The site on this target, an RNA-binding protein from Eubacteriales, poses a mixed chemical problem. Its strands and loops present nonpolar side chains and glycines beside polar and charged groups, so a nanobody must cover the greasy surface without burying polar atoms unpaired.

Target sequence: MASVQPYEIVLSLAGHDKGNLFCVIGAEGDFLLLADGKERKLDAPKRKRMKHVRGVGTSAHPAIARLQRGEPVTDRALRQALAAFRVSDPDRRRQSSCRKKI

Starting nanobody: QVQLQESGGGLVQAGGSLRLSCAASGSMFFYTVMGWYRQAPGKQRELLASIAFDGSTTYADSVKDRFTISRDNAKNTVYLQINSLKPEDTAVYYCNSRYPRSSRGVVDYWGQGTQVTVSS

A model of the two together, with the target as the first chain:
């Protein structure tokens, strides 16, 4: 089985949220607890089977560092971390015409 | 969600050492801040040391020169090395796993405790 690290950013591979990014904030047996600070907030994470996600990297964003230290993190800070991660992907930056909505 | 089992307590003479162990069940071990507390009869439970996923530690000032917290992620286990023990260290020692996410605060899970008794 592919190993997903604690607090790694993962991509959903199945279901209504296929293609969405989440941070792993817990685990229970074969399930991961996933949050994005938007549809799935830190206090109400999504429970998803490990095989239905793929690890896509570790974020260096300060919010993720705070999670790893066990410090308080807001849903807004988590949303910012995921947004920054999304922009750092060269393929997504090249394809995203909506990064600026001015 | 998290079950914790402490071990390693016992009777020891002043100046001695013990290593306490806390075995955690389940993968939530990696997502919580692990800690050691103690409670003597008639006293409030006090935090001694904590260790986060990234290895960051904290210590109470009263014990930082004598106690060392560590973790073994392969064994889902946290240790507290307690050295230069004094009769005042006599207490029940508790392992704690603190899940830091809730809109209303944190959630704590506790072990049953292990007795440490230091004789003069």

Numbering runs sequentially along each chain, without an antibody scheme. All structures and outcomes here come from computation, and none from experiment. Each design is made from, and compared with, the best design so far.

## Design 1: V33T+R101L

V33T+R101L is predicted to destabilize the complex greatly. In the starting nanobody, Val33 (CDR1) rests against the target's Gly70, while Arg101 (CDR3) touches Ile25 and Leu42 and hydrogen-bonds to the Ile25 backbone. The mutant has no reliable pose, and either change could be responsible.

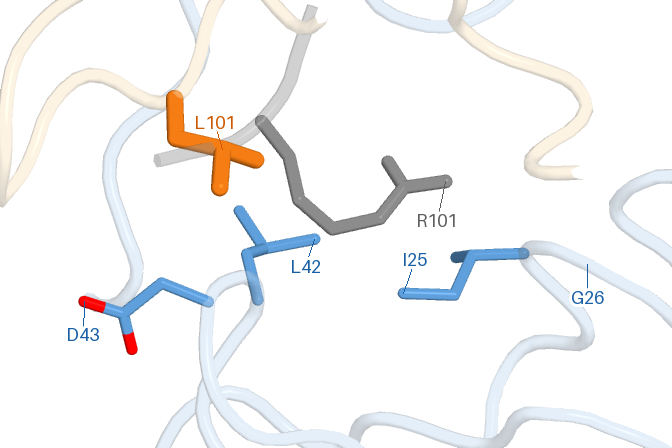
R101L near target Ile25 and Leu42, with the old side chain gray, the new one orange and target residues blue. Only one of the repeated predictions is pictured each time, with dashes for its possible hydrogen bonds; the text goes by what most predictions agree on, which may be fewer bonds.

## Design 2: F53P+R101L

With F53P+R101L, the prediction is a more stable complex. Pro53 (CDR2) keeps phenylalanine's contacts with target Tyr7 and Gln68, but loses Pro6 and a backbone hydrogen bond to Gln68. Leu101 gives up arginine's hydrogen bond and lies against Ile25 and Leu67, plausibly a good nonpolar match. The binder's Pro100 also gains target Glu71, while Phe30 loosens from Pro6.

Both mutations carry forward in the new best design so far. Leucine's presence here suggests that V33T was the liability in design 1.

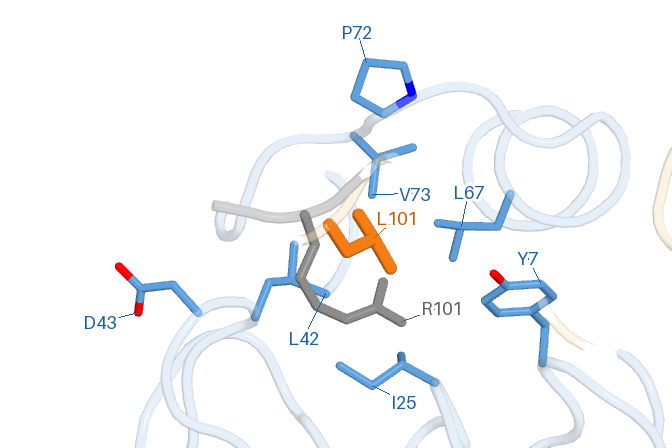
R101L with target Ile25, Leu42 and Leu67.

## Design 3: Y31H+P53G

A large predicted destabilization follows Y31H+P53G. Tyr31 (CDR1) covers the target's Pro6, Tyr7 and Val24 through Ala27, and hydrogen-bonds to Tyr7 through its backbone. Histidine is smaller and more polar, and glycine removes the Pro53 ring. Either could explain why no convincing pose emerges.

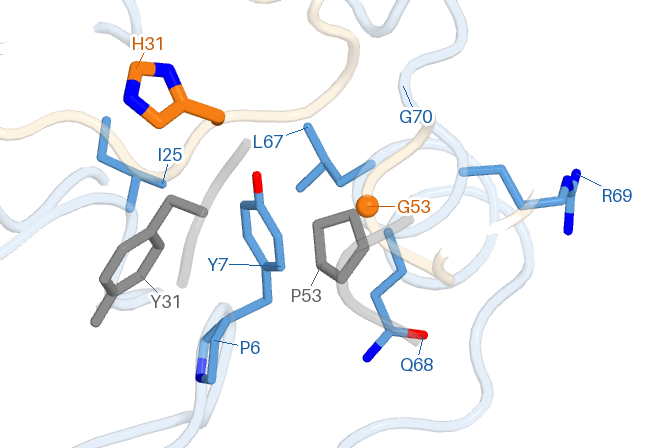
Y31H+P53G with target Pro6, Tyr7, Ile25 and Gln68.

## Design 4: Y99I+P100A

Y99I+P100A, both in CDR3, is predicted to destabilize the complex. Tyr99 hydrogen-bonds to the backbone of target Ile25, which an isoleucine side chain cannot do, and Ile99 finds no lasting contact. Ala100 only grazes Gly70, Glu71 and Pro72, where proline sat snugly.

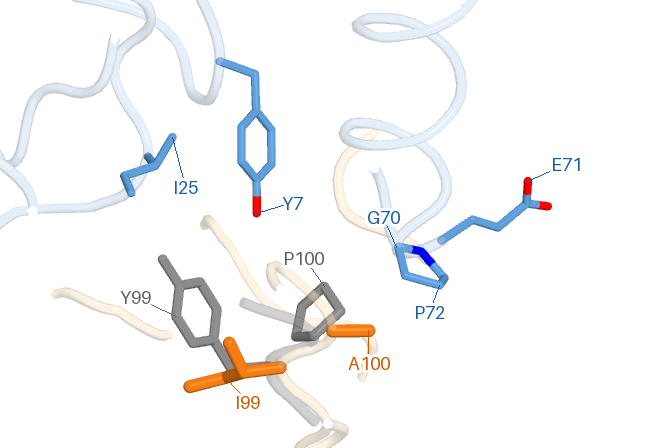
Y99I+P100A with target Ile25, Gly70 and Pro72.

## Design 5: Y31E+Y99L

Predicted stability falls sharply with Y31E+Y99L, and the pose becomes uncertain. Glutamate would bring charge to the largely nonpolar patch under Tyr31, while leucine cannot replace Tyr99's hydrogen bond to the target.

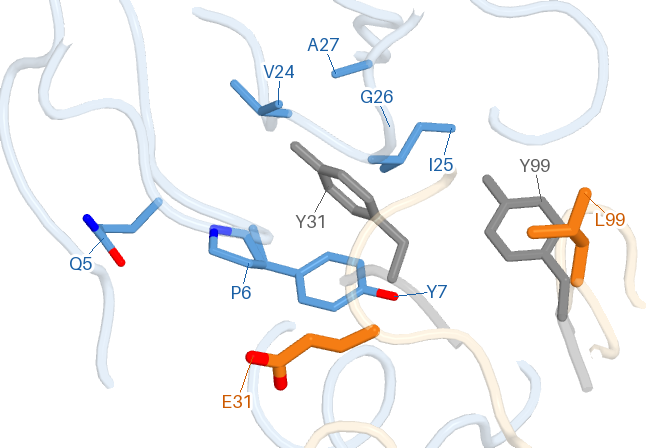
Y31E+Y99L with target Tyr7, Val24 and Ile25.

## Design 6: M28E+P53M

M28E+P53M is expected to leave the complex much less stable. Met28 (CDR1) lies on target Gly26, whereas Glu28 makes no persistent contact. Met53 merely brushes Pro6 and Gln68, losing proline's fit against Tyr7. The binder's Ser27 and Pro100 also let go of Ala27 and Glu71, respectively.

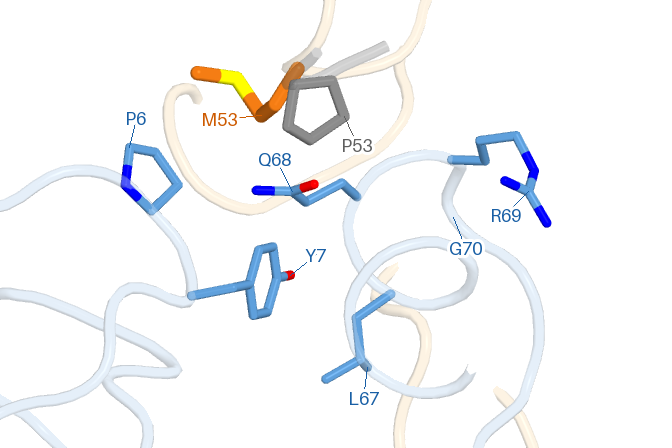
P53M with target Pro6, Tyr7 and Gln68.

## Design 7: Y31F+Y99F

Removing two hydroxyls through Y31F+Y99F is predicted to destabilize the complex strongly. Phe31 retains tyrosine's contacts, but Phe99 loses the hydrogen bond to target Ile25 and scarcely reaches it or Tyr7. Pro100 also leaves target Glu71. This points toward the Tyr99 hydroxyl, though neither mutation is tested alone.

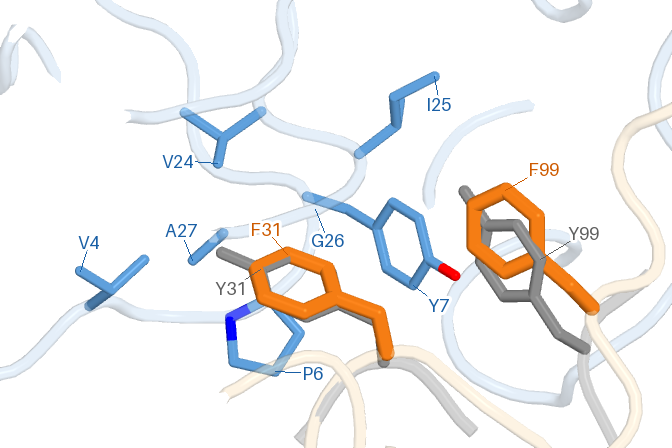
Y31F+Y99F with target Pro6, Tyr7 and Ile25.

## Design 8: F30Y+Y31G

For F30Y+Y31G, the predicted destabilization is severe, with no dependable pose. Phe30 (CDR1) has little contact to lose, only skimming target Pro6. Stripping away the broadly packed Tyr31 ring is the likelier cause.

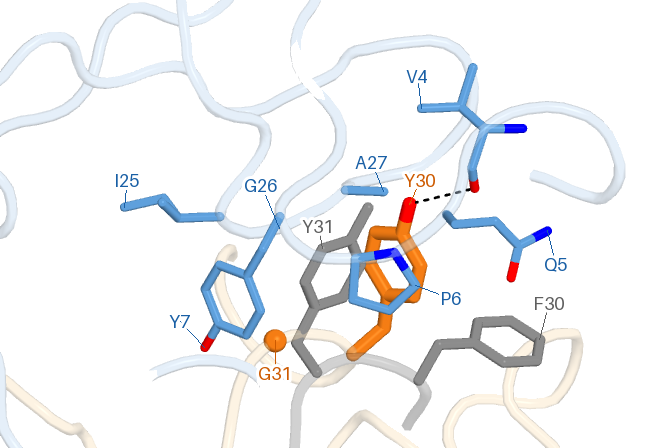
F30Y+Y31G with target Pro6, Tyr7 and Ile25.

## Design 9: D54N+Y99L

D54N+Y99L lowers the predicted stability of the complex. Asn54 (CDR2) preserves aspartate's packing and backbone hydrogen bond with target Gln68 and adds Arg69. Leu99 loses the bond to Ile25 and settles on nothing else, so position 99 probably accounts for the decline.

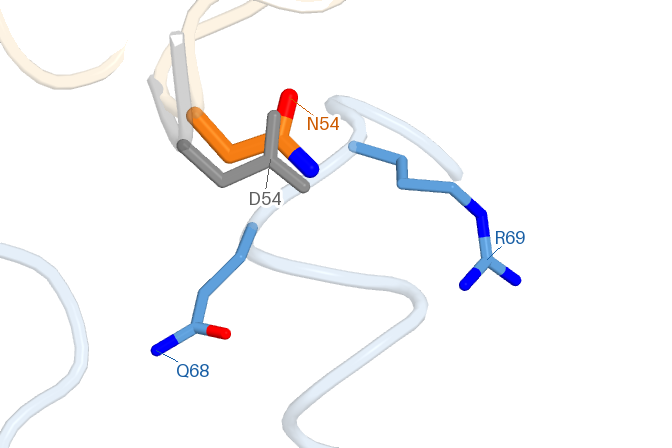
D54N with target Gln68 and Arg69.

## Design 10: Y31E+S103D

The complex is predicted to be heavily destabilized by Y31E+S103D, and no trustworthy pose remains. Glutamate again replaces the Tyr31 ring. Ser103 (CDR3) lightly touches target Asp43, so an aspartate there may add charge repulsion.

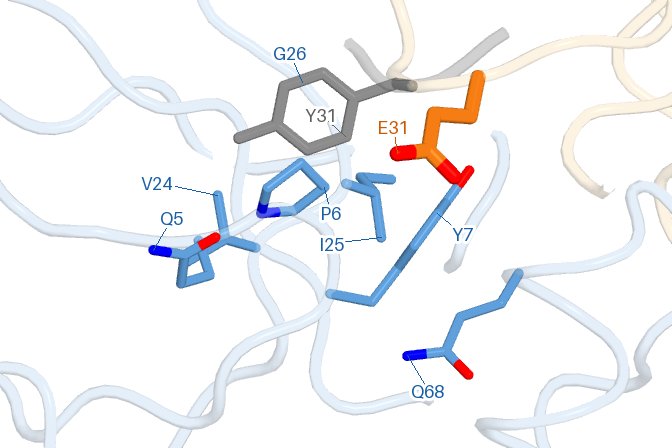
Y31E with target Pro6, Tyr7 and Ile25.

## Design 11: D54Q+P100D

D54Q+P100D brings a large predicted loss of stability. Gln54 keeps the backbone bond to target Gln68 and adds Arg69. Asp100 retains only Pro72, losing Gly70 and Glu71, whose negative charge may repel it.

The pose also shifts. The binder's Met28 and Tyr31 leave Gly26, and Ser27 leaves Ala27. New hydrogen bonds (Ser27 to target Glu28, Met28 to Ala27) and Phe29 packing on target Pro45 apparently do not compensate.

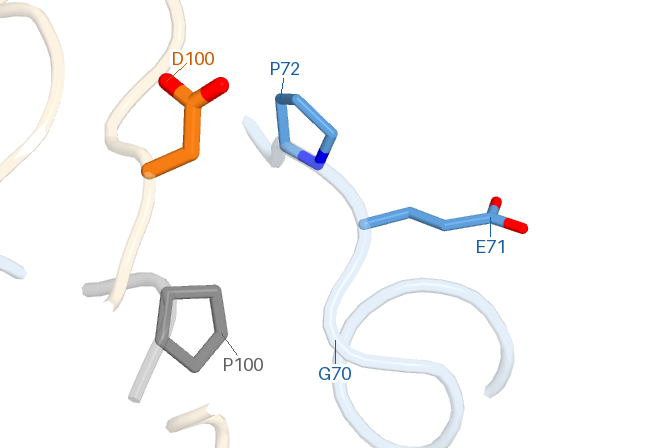
P100D with target Gly70, Glu71 and Pro72.

## Design 12: Y99D+P100L

Y99D+P100L is predicted to destabilize the complex drastically, leaving its arrangement unresolved. Aspartate is probably too short to reproduce Tyr99's bond to target Ile25. Whether leucine could replace proline against Gly70 through Pro72 remains open.

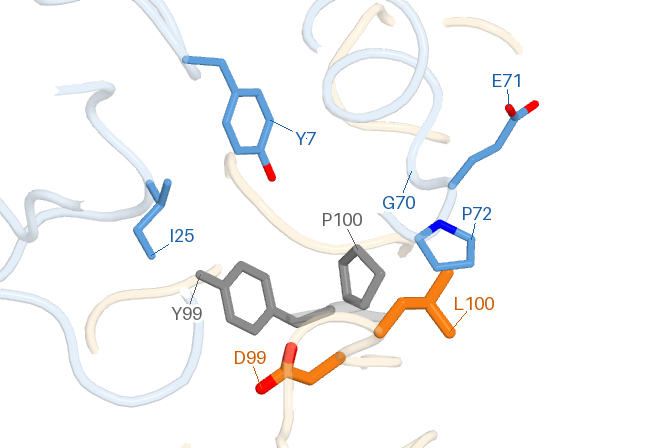
Y99D+P100L with target Ile25, Gly70 and Pro72.

## Design 13: M28L+P53F

The modelled complex is far less stable with M28L+P53F. Leu28 touches target Gly26 as methionine did, and Phe53 recovers Pro6 and the backbone bond to Gln68. Ser103 gains target Asp43, while Pro100 loses Glu71. These contacts do not explain so large a drop.

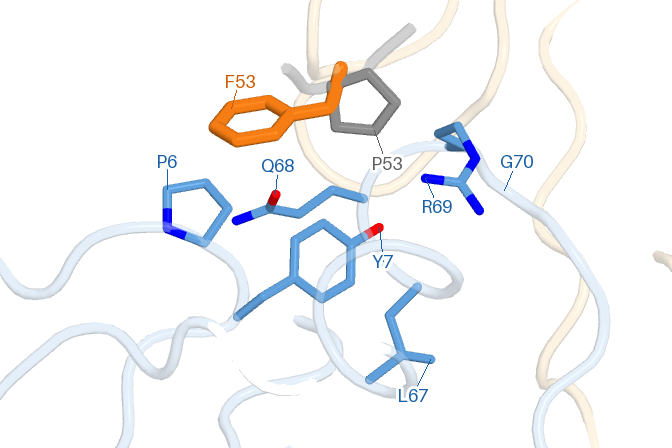
P53F with target Pro6, Tyr7 and Gln68.

## Design 14: Y31L+L101I

Y31L+L101I is predicted to destabilize the complex substantially. Leu31 holds target Pro6, Tyr7 and Gly26 but loses Val24, Ile25 and Ala27, suggesting that a nonpolar side chain needs a ring's breadth here. Ile101 keeps leucine's contacts and adds Leu42. Elsewhere the binder's Phe30 and Val33 gain contacts, while Ser27, Ala52 and Pro53 lose some.

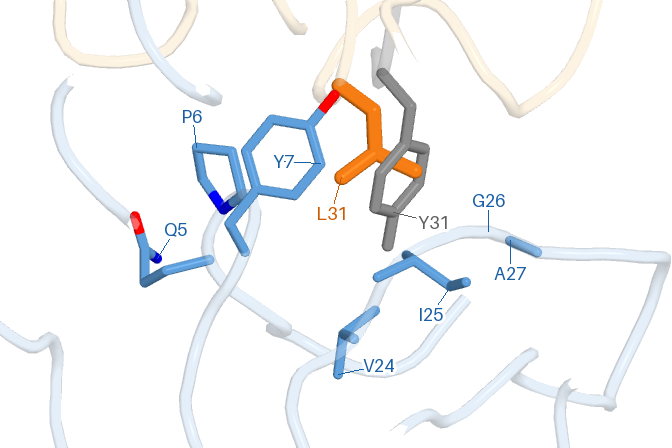
Y31L with target Pro6, Tyr7, Val24 and Ile25.

## Design 15: Y31K+L101Y

Y31K+L101Y causes a steep fall in predicted stability and yields no credible pose. Lysine puts a flexible, charged chain in place of the Tyr31 ring, while a bulkier tyrosine replaces the leucine against target Ile25 and Leu67. This design alone cannot separate their effects.

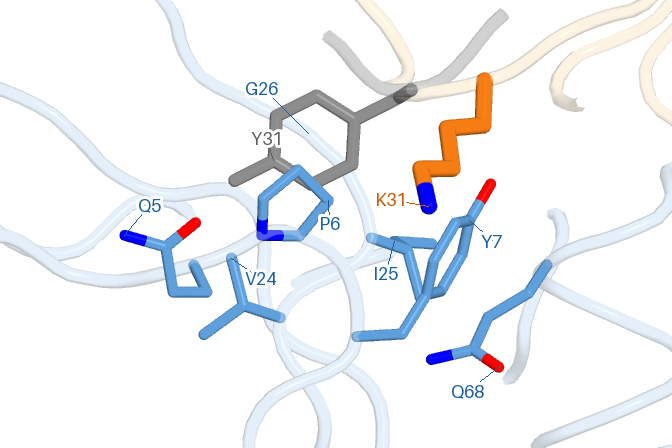
Y31K with target Pro6, Tyr7 and Ile25.

## Design 16: V33D+D54Y

A major destabilization is predicted for V33D+D54Y, with no well-defined pose. Val33 packs on target Gly70, and, as with threonine earlier, added polarity may suit that spot poorly. Tyrosine could also crowd Gln68, where Asp54 makes its backbone bond.

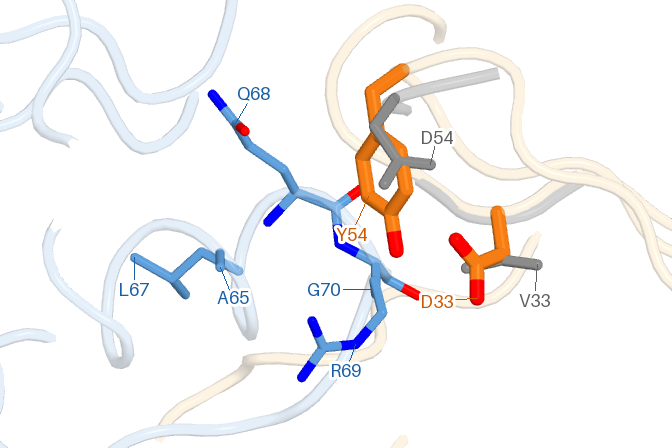
V33D+D54Y laid onto the earlier design's pose, with target Gln68, Arg69 and Gly70.

## Design 17: P100V+L101Y

P100V+L101Y is predicted to stabilize the complex. Val100 keeps target Gly70 and Pro72 but releases Glu71, and Tyr101 trades Ile25 and Leu67 for Asp43. The binder's Ser103 gains a backbone hydrogen bond with Val73, and Met28 regains Ala27. Removing proline's constraint may let CDR3 settle differently, although the credit cannot be divided.

Both mutations are kept, making this the best design so far. Tyr101's presence here also implicates Lys31 in design 15.

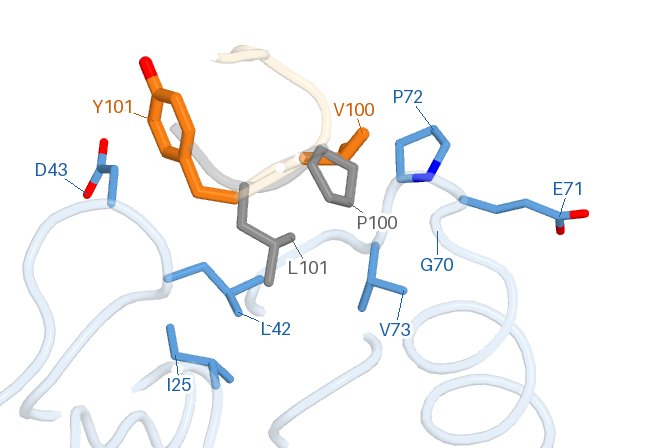
P100V+L101Y with target Asp43, Gly70, Pro72 and Val73.

## Design 18: Y31F+Y99R

With Y31F+Y99R, predicted stability declines. Phe31 again reproduces tyrosine's contacts. Arg99 loses both the packing and the hydrogen bond to target Ile25, suggesting that a hydrogen-bond donor also needs the proper geometry. A new bond from the binder's Ser102 to Asp43 does not make up the difference.

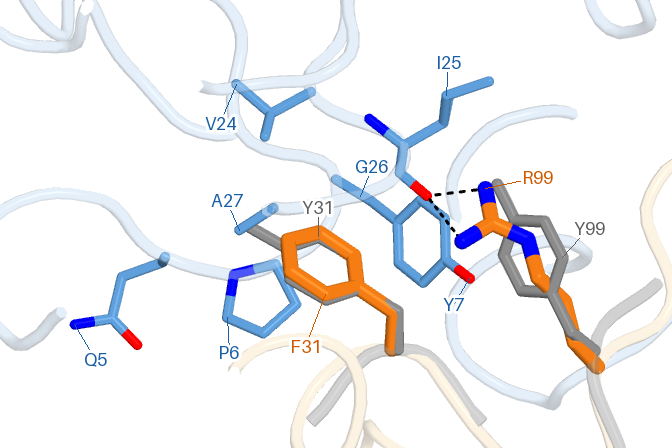
Y31F+Y99R with target Tyr7, Val24 and Ile25.

## What the target asks of a binder

Design 17 is the best overall, carrying F53P+P100V+R101Y relative to the start. Its complex is predicted to be far more stable, with a confidently modelled interface.

Final nanobody: QVQLQESGGGLVQAGGSLRLSCAASGSMFFYTVMGWYRQAPGKQRELLASIAPDGSTTYADSVKDRFTISRDNAKNTVYLQINSLKPEDTAVYYCNSRYVYSSRGVVDYWGQGTQVTVSS

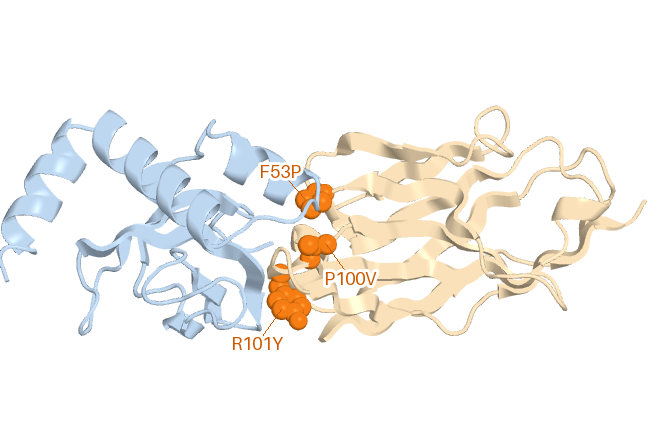
The final complex, with the target pale blue, the binder pale orange and side chains that differ from the start as orange spheres.

The predictions favor two binder tyrosines: Tyr31 spread across target Pro6, Tyr7 and Val24 through Ala27, and Tyr99 hydrogen-bonded to the Ile25 backbone. Every design replacing either fares worse, though always alongside a second mutation.

Around them, the favored side chains are nonpolar: Met28 on target Gly26 and Ala27, Val33 on Gly70, Pro53 against Tyr7 and Gln68, and Val100 on Gly70 and Pro72. Backbone hydrogen bonds join the binder's Asp54 to Gln68 and Ser103 to Val73. Position 101 is more adaptable, accepting leucine toward Ile25 or, alongside Val100, tyrosine toward Asp43, which also forms a salt bridge with the binder's Arg104.

The predictions argue against shrinking or charging position 31, removing the Tyr99 hydroxyl, making position 33 polar, and placing acidic residues at 28, 100 or 103.